Interviewer: The target is the gamma subunit of dissimilatory-type sulfite reductase from Thermodesulfobacteriota: MEAFTIGNEVAEFSGDGYLLKPELWTEEMAQQIASHVGIANLSENHWVVIHYVRGYWDKNRTSPLISQVSRSTRFRLDQLQALFPMGLARGACRIAGLPKPDGCV

The starting design is a 79-residue minibinder: MKRRKRGEDAGEGWAYYLRLARRYMRERKRENEEVRELFRHLIAIALEAFEEEVDESEAEIIAEVMPRLFARFLRRRSQ

Predicted starting complex, target first:
């Protein structure tokens, strides 16, 4: 997934599939990314995690660990794994339009 | 640590979300259990941050995120 057109802008992605300019992110873009990585429809539970991960990154400039996501969203680890079978980095963070994680995610 | 009434500082925001959620639940008495569970879940997240069971940095994240989640959910119902 190299590019989308969202409104008047074409969003650019890295070769690894991460949005290059996180400020361009929209929920419509998130659904398109999700479809590409195998999540046909983002549920409201998905959106809780996606917005949390974006908020965490906005504050800390890094991605949260899955244990932190579990504590803060009150989803169990098995619930998070069911929501994002491909993992938080390749799932939630990528769908949330965040830069590729440098550390443990 | 400075004494900070984090709940009071964000009280307008948290009280607003709780009021909207309660009103929505009352008006949608026949709403399915999945929707009611979502609201209970969002309220639980907000209450934990309000009661200072999370650190200040985490509470700021939750305070910023919760409006987006409630707005999204309410927008979905208007479609």
């Amino acid at each position: 997934m190299e590019a989308f057109t969202i409104g008047n802008e074409v969003a650019e992605f890295s070769g690894d599939g991460y949005l290059l300019k996180p400020e361009l992110w929209t929920e419509e873009m998130a659904q398109q990314i999700a479809s590409h990585v195998g999540i046909a429809n983002l549920s409201e539970n998905h959106w809780v995690v996606i917005h949390y991960v974006r908020g965490y990154w906005d504050k800390n400039r890094t991605s949260p660990l899955i244990s932190q996501v579990s504590r803060s969203t009150r989803f169990r680890l098995d619930q998070l794994q069911a929501l994002f079978p491909m993992g938080l980095a390749r799932g939630a963070c990528r769908i949330a339009g965040l830069p590729k994680p440098d550390g443990c995610v | 640590m400075k004494r900070r009434k984090r709940g009071e500082d964000a009280g307008e925001g948290w009280a607003y979300y709780l009021r909207l959620a309660r009103r929505y639940m009352r008006e949608r008495k026949r709403e399915n259990e999945e929707v009611r569970e979502l609201f209970r879940h969002l309220i639980a997240i907000a209450l934990e941050a309000f009661e200072e069971e999370v650190d200040e940095s985490e509470a700021e994240i939750i305070a910023e995120v919760m409006p987006r989640l409630f707005a999204r959910f309410l927008r979905r119902r208007s479609q």

Where do they meet?

Designer: Binder helices 2 and 3 cover a mostly helical patch. Helix 3 lays I61, V65 and L69 along a surface that includes the target's W47, V48, H51, Y52 and Y56. Around it, the target's E27, E44, K59 and R74 form salt bridges with the binder. All structures and binding outcomes here are computed, with no affinity measurements behind them.

Interviewer: The first variant changes binder L to F at position 38, in helix 2, where leucine rests against target E44. What happens?

Designer: Predicted affinity rises, and this variant becomes the incumbent, the design that later mutations build on. Phenylalanine keeps the contact with target E44 and also reaches V48, so the larger ring probably covers more nonpolar surface.

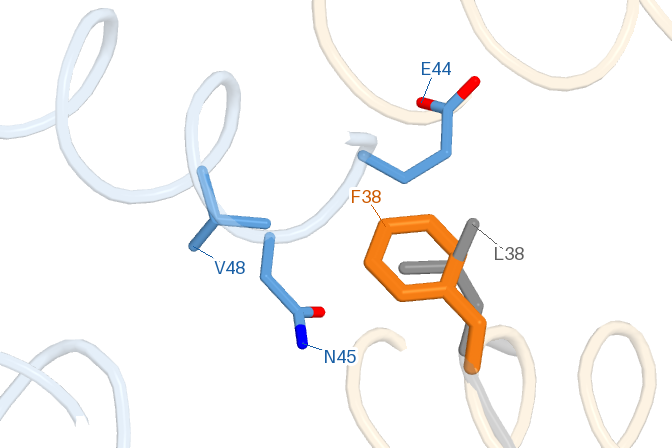
Binder L to F at position 38, with the old side chain gray, the new one orange, and target E44, N45 and V48 blue. In every panel, a dashed line is a polar contact in that particular model; some don't hold up in repeat predictions, and the text doesn't count them.

Interviewer: What about K to P at position 2, F to L at 50, S to E at 57 and E to N at 64? Binder S57 grazes target K59 and N60; the others have no steady target contact.

Designer: Together they are predicted to weaken binding greatly. No reliable bound arrangement emerges, and the old contacts don't explain why. The binder's own fold may suffer.

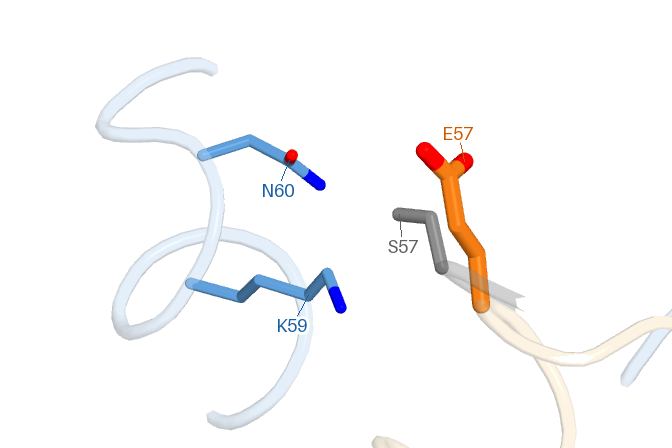
Binder S to E at position 57, beside target K59 and N60.

Interviewer: Binder L69, in helix 3, sits against target W47, V48 and H51. How does L to W at position 69 fare?

Designer: Predicted affinity falls sharply, and the binder's placement becomes uncertain. Tryptophan is hydrophobic too, but its broad, rigid rings probably don't fit the space that leucine fills.

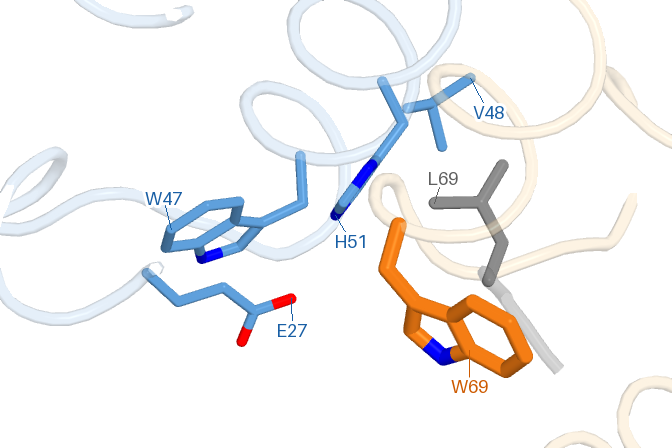
Binder L to W at position 69, overlaid on the incumbent's pose, with target E27, W47, V48 and H51.

Interviewer: Take L to F at position 42, E to Y at 48, E to N at 58 and R to V at 72. What do the original residues touch, and what follows?

Designer: Binder L42 brushes target V48, E48 pairs with target R74, and E58 hydrogen-bonds to target Y52, Q68 and S72. Binder R72 bridges to target E27 and E44 while lying against W47. The variant is predicted to bind far more weakly, and its contacts are unresolved. Removing charged partners is a plausible cause, though no mutation is isolated.

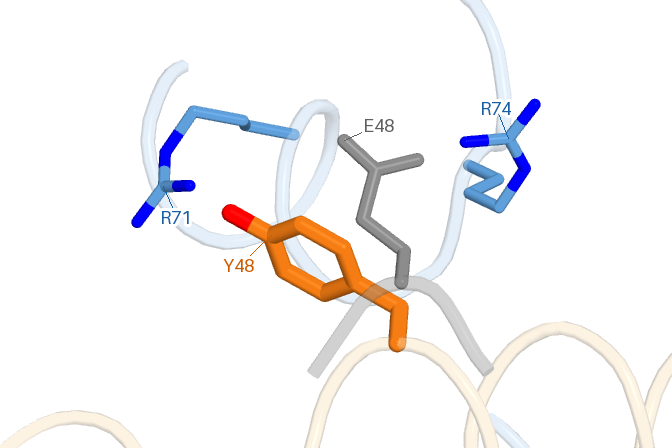
Binder E to Y at position 48, overlaid on the incumbent's pose, with target R71 and R74.

Interviewer: And S to D at position 57 alone, where the binder's serine skims target K59 and N60?

Designer: Predicted affinity is about unchanged, so the incumbent stays. Aspartate finds no steady partner despite the nearby lysine. An opposite charge in the neighborhood doesn't guarantee a salt bridge.

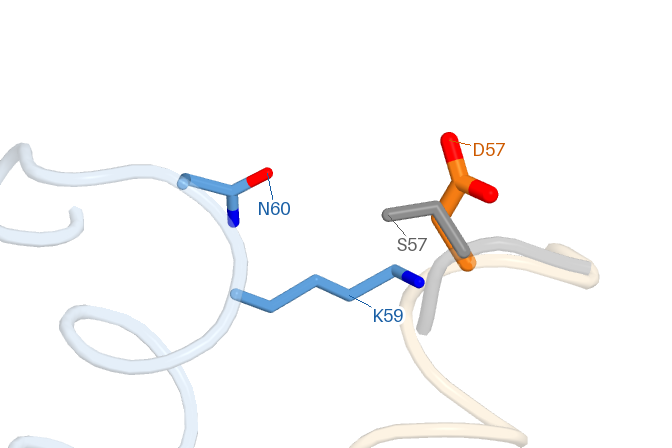
Binder S to D at position 57, near target K59 and N60.

Interviewer: Next come F to P at position 38, V to L at 65, F to V at 73 and R to N at 75. Binder F38 touches target E44 and V48, V65 meets target H51 and Y52, F73 touches target E44, and R75 pairs with target E27.

Designer: Predicted affinity drops steeply, leaving no trustworthy picture of the complex. Proline lacks the backbone hydrogen that helices use for bonding and may distort helix 2, but the other mutations could contribute.

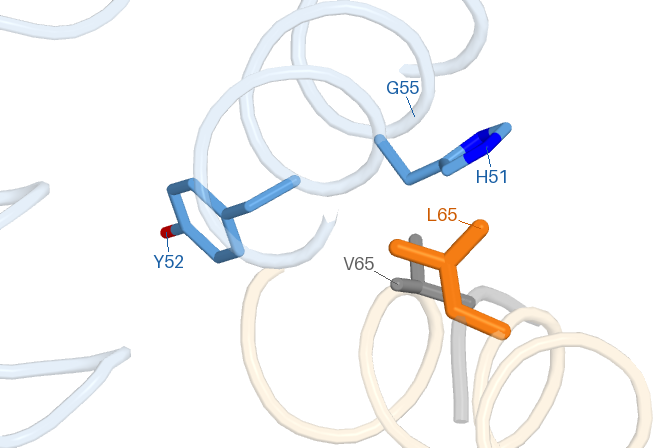
Binder V to L at position 65, with target H51, Y52 and G55.

Interviewer: Suppose F to S at position 38 comes with E to W at 48, E to I at 58 and E to W at 60. Binder F38 lies on target E44 and V48, while the glutamates engage target R74, the Y52 region and K59, respectively.

Designer: That is predicted to weaken binding severely. The binder can't be placed with confidence. Hydrophobic side chains cannot reproduce the glutamates' salt bridges and hydrogen bonds, which may compound the loss of the phenylalanine.

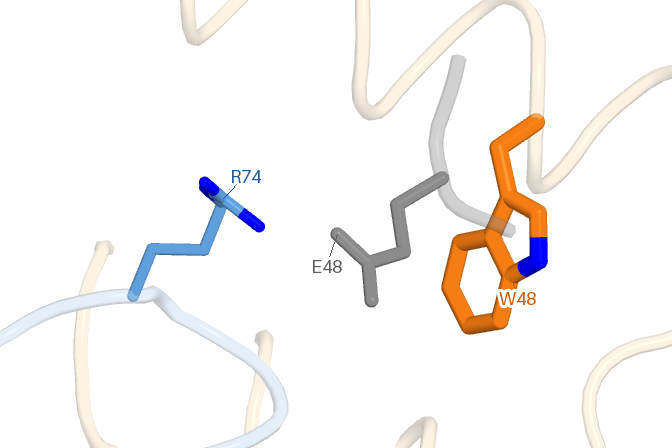
Binder E to W at position 48, overlaid on the incumbent's pose, beside target R74.

Interviewer: How about L to I at position 42, S to T at 57, I to V at 62 and F to M at 73? Binder L42 lightly touches target V48, S57 target K59 and N60, and I62 target S72; F73 leans on target E44.

Designer: These conservative mutations bring a large fall in predicted affinity. There is no dependable pose, and the modest old contacts explain little. Isoleucine and threonine branch near the backbone, which might strain the helices or their packing.

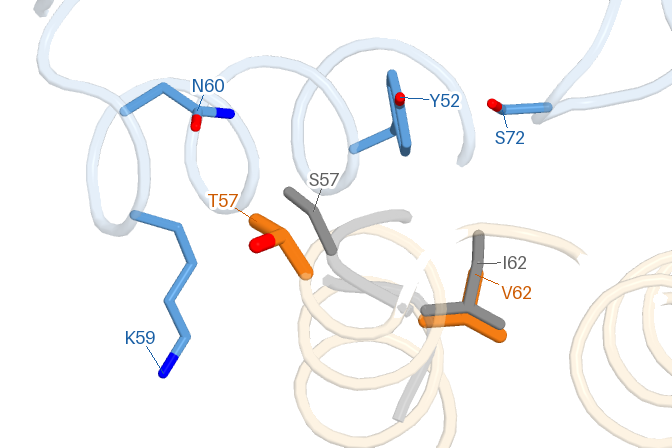
Binder S to T at position 57 and I to V at 62, with target Y52, K59, N60 and S72.

Interviewer: Binder R75, in helix 3, forms a salt bridge with target E27. What does R to H at position 75 do?

Designer: Predicted binding holds roughly level, and the incumbent keeps its arginine. Histidine makes no lasting target contact, so this bridge seems dispensable, perhaps because binder R72 also pairs with target E27.

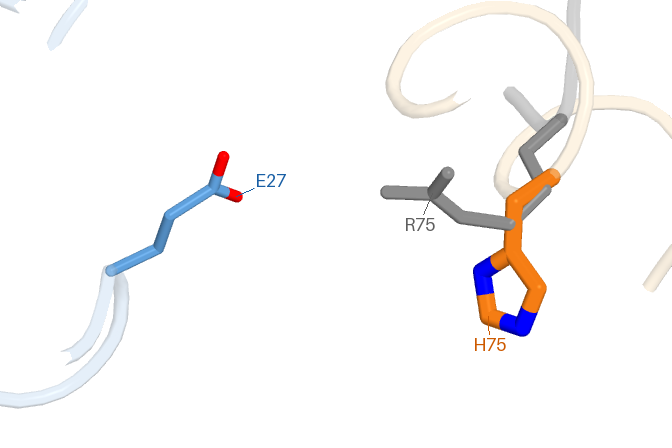
Binder R to H at position 75, near target E27.

Interviewer: Consider L to F at position 42, E to G at 58, I to H at 61 and L to M at 69. What do those positions contact?

Designer: Binder L42 grazes target V48, and E58 bonds to target Y52, Q68 and S72. Binder I61 nestles among target Y52, G55, Y56 and K59, and L69 covers target W47, V48 and H51. Computed affinity falls a long way, with no clear docking. Polar and nonpolar contacts along helix 3 are probably disturbed together, so the blame can't be divided.

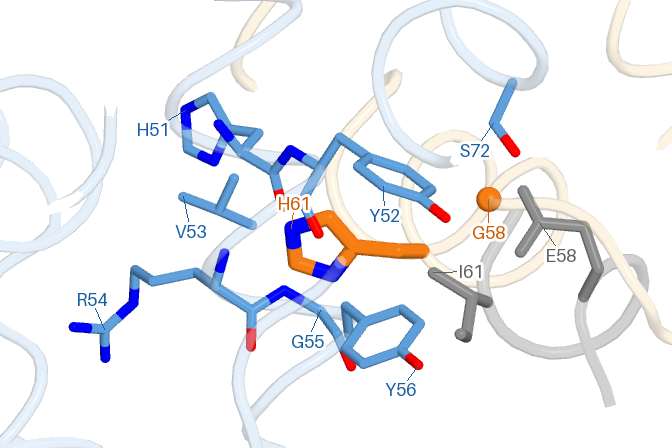
Binder I to H at position 61 and E to G at 58, overlaid on the incumbent's pose, with target residues including Y52, G55, Y56 and S72.

Interviewer: In helix 2, binder A44 lies against target R74. What comes of A to W at position 44?

Designer: It is predicted to weaken binding drastically, and where the binder would sit is unclear. Tryptophan can stack on arginine, but there may be too little room here for so bulky a ring system.

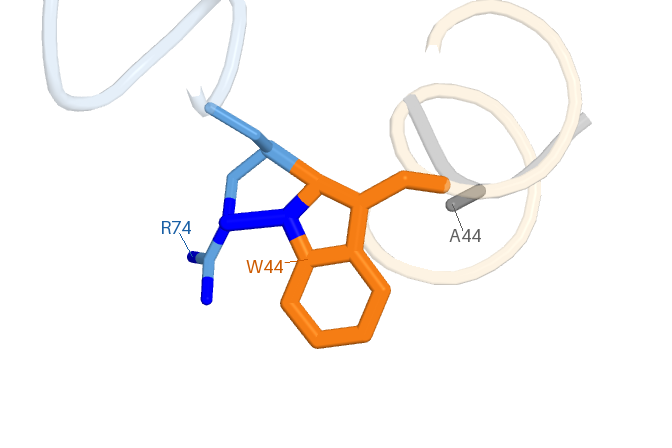
Binder A to W at position 44, beside target R74.

Interviewer: And L to A at position 69, replacing the binder leucine that meets target W47, V48 and H51?

Designer: Predicted affinity falls heavily, without a credible bound structure. Alanine probably leaves that surface uncovered. Taken with the tryptophan variant, this suggests that the position needs a close match in size and shape.

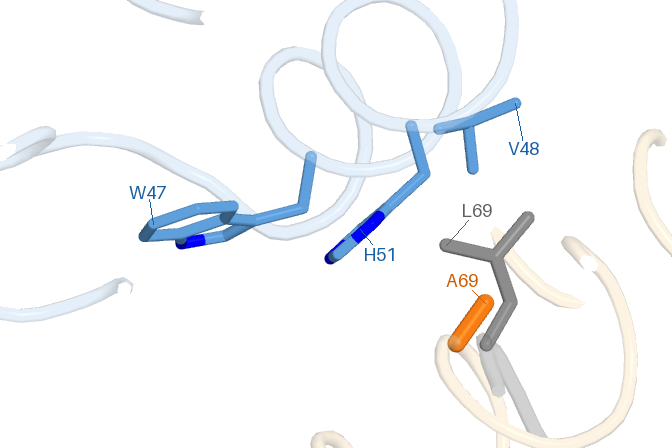
Binder L to A at position 69, with target W47, V48 and H51.

Interviewer: Another variant has F to Y at position 38, H to E at 41, I to T at 45 and R to N at 76. What is being replaced?

Designer: Binder F38 contacts target E44 and V48, and R76 pairs with that same glutamate. Binder H41 hydrogen-bonds to the backbone of target T73 and touches R74 and F75, while binder I45 rests on target T73 and R74. Binding is predicted to be much weaker, and new contacts can't be assigned. Helix 2 may lose its hold around the target loop, though the missing arginine could also matter.

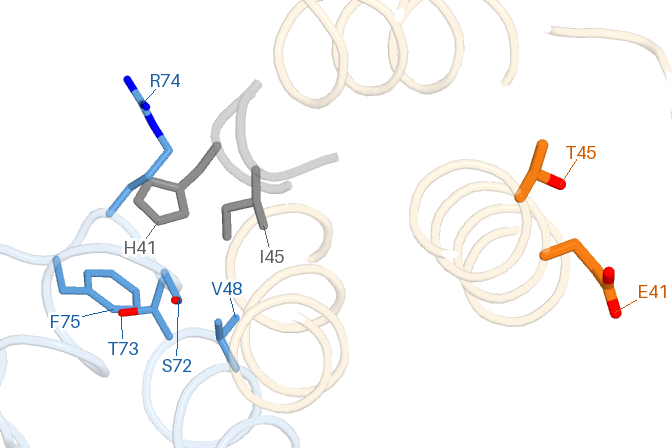
Binder I to T at position 45 and H to E at 41, overlaid on the incumbent's pose, with target V48, S72, T73, R74 and F75.

Interviewer: What of F to V at position 38, E to Q at 58, I to Y at 61 and L to V at 69? Among their contacts, binder F38 and L69 share target V48, while binder E58 and I61 share target Y52.

Designer: The predicted loss of affinity is large, and the modelled complex is unreliable. The valines may underfill their spaces while tyrosine crowds its own, but those effects aren't separated.

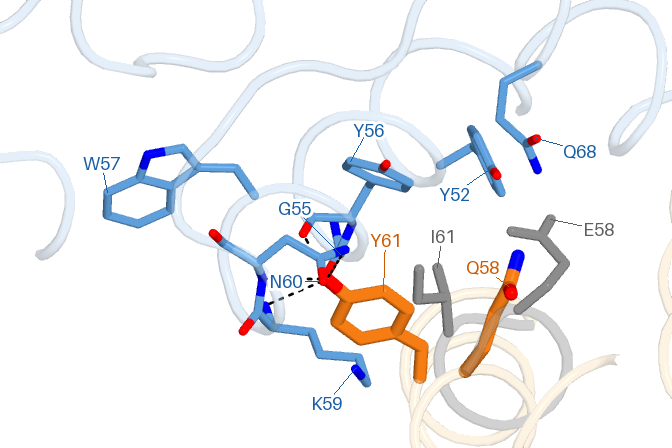
Binder I to Y at position 61 and E to Q at 58, with target residues including Y52, G55, Y56, K59 and Q68.

Interviewer: Then there is E to D at position 48, I to G at 61, V to Y at 65 and F to N at 73. Binder E48 pairs with target R74, I61 and V65 flank target Y52, and F73 touches target E44.

Designer: This set is predicted to weaken binding greatly, with no well-defined placement. Glycine removes a packing side chain and tyrosine adds bulk a turn away, which plausibly spoils the fit of helix 3.

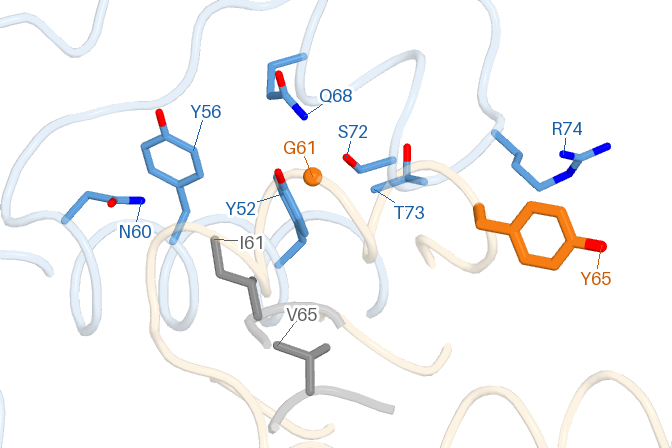
Binder I to G at position 61 and V to Y at 65, overlaid on the incumbent's pose, with target residues including Y52, Y56, Q68 and S72.

Interviewer: How about R to L at position 22, R to H at 28, E to G at 48 and P to R at 67? Binder E48 has its salt bridge to target R74; the others, in helix 1, a loop and helix 3, make no steady target contact.

Designer: Predicted affinity rises sharply, and this becomes the incumbent. Binder G48 only brushes target R74, and the other new residues have no steady partner on the target. Binder F38 also loses contact with target V48, L69 with target H51, and F73 with target E44, so the contacts don't explain the gain. Replacing a proline within helix 3 might steady the main binding helix, but no single mutation can be credited.

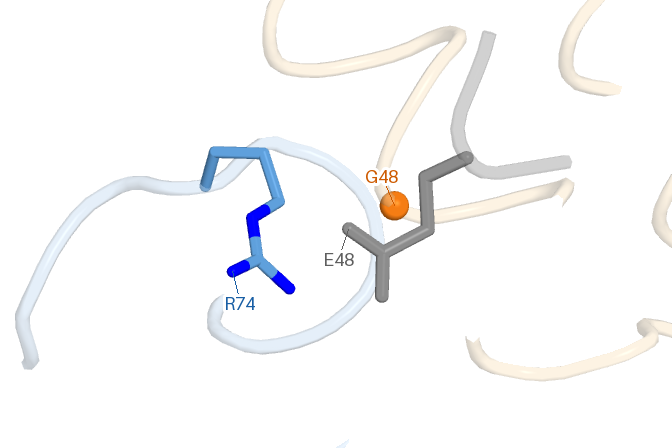
Binder E to G at position 48, beside target R74.

Interviewer: In this incumbent, binder A44 only just reaches target R74. What does A to E at position 44 give?

Designer: There is little change in predicted affinity, so alanine stays. The binder's new glutamate lies against target R74 without forming a salt bridge. The added contact may merely offset the cost of partly shielding a charge from water.

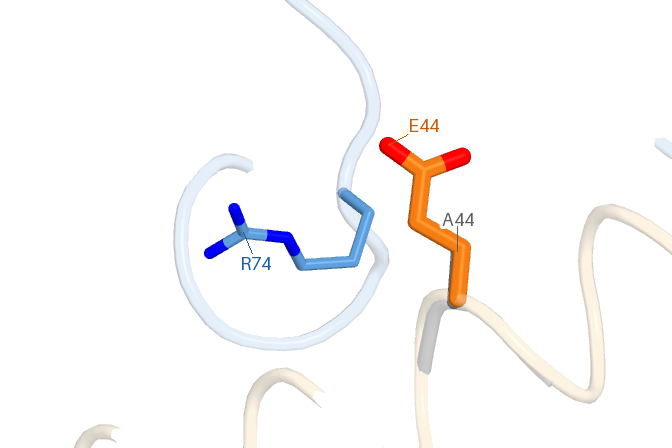
Binder A to E at position 44, next to target R74.

Interviewer: And A to I at position 44, S to N at 57, E to D at 58 and R to F at 72? Binder A44 grazes target R74, and S57 target K59 and N60. Binder E58 bonds to target Y52, Q68 and S72, and R72 pairs with target E27 and E44 beside W47.

Designer: Predicted affinity falls far below the incumbent's. Binder D58 has no steady target contact, probably because aspartate is too short. Binder F72 still touches target E27 and W47 but cannot form salt bridges, N57 grazes only target N60, and E60 stops packing against target K59. Binder I44 now rests on target R74 and L69 regains target H51, apparently too little to make up for the lost polar bonds.

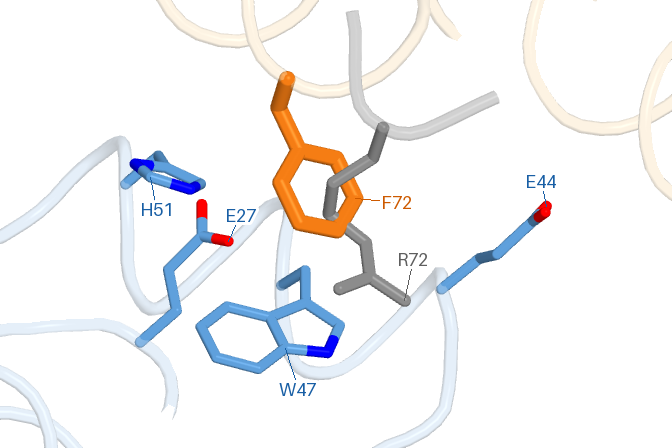
Binder R to F at position 72, with target E27, E44, W47 and H51.

Interviewer: Which design comes out best overall?

Designer: The one carrying R to L at position 22, R to H at 28, L to F at 38, E to G at 48 and P to R at 67. It has a confidently modelled interface and is predicted to bind far more strongly than the start: MKRRKRGEDAGEGWAYYLRLALRYMREHKRENEEVREFFRHLIAIALGAFEEEVDESEAEIIAEVMRRLFARFLRRRSQ

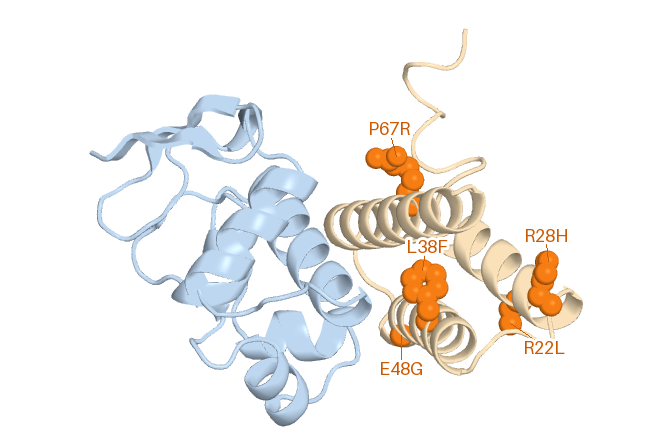
The final complex, with the target pale blue, the binder pale orange and side chains that differ from the start as orange spheres.

Interviewer: So what does this target want from a binder?

Designer: The predictions favor a helix with medium-sized aliphatic side chains against the target's aromatic surface: binder I61 on target Y52, G55 and Y56, V65 on target H51 and Y52, and L69 on target W47 and V48. Binder R68 adds packing against target H51.

Around that, they favor polar side chains with enough reach. Binder E58 hydrogen-bonds to target Y52, Q68 and S72, E60 pairs with target K59, R72 with target E27 and E44, and R76 with target E44. From helix 2, binder H41 supplies a hydrogen bond to the backbone of target T73, and I45 supplies nonpolar packing there and on R74. Support for most of these positions comes from modelled contacts and combined mutations, so their individual importance is uncertain.

The predictions tolerate aspartate at binder position 57, histidine at 75 and glutamate at 44, and the salt bridge from 48 can go, at least alongside the mutations that accompany it in the best design. They argue against a much larger or smaller residue at 69, tryptophan at 44, replacing several central contacts at once and, more tentatively, proline inside the binding helices.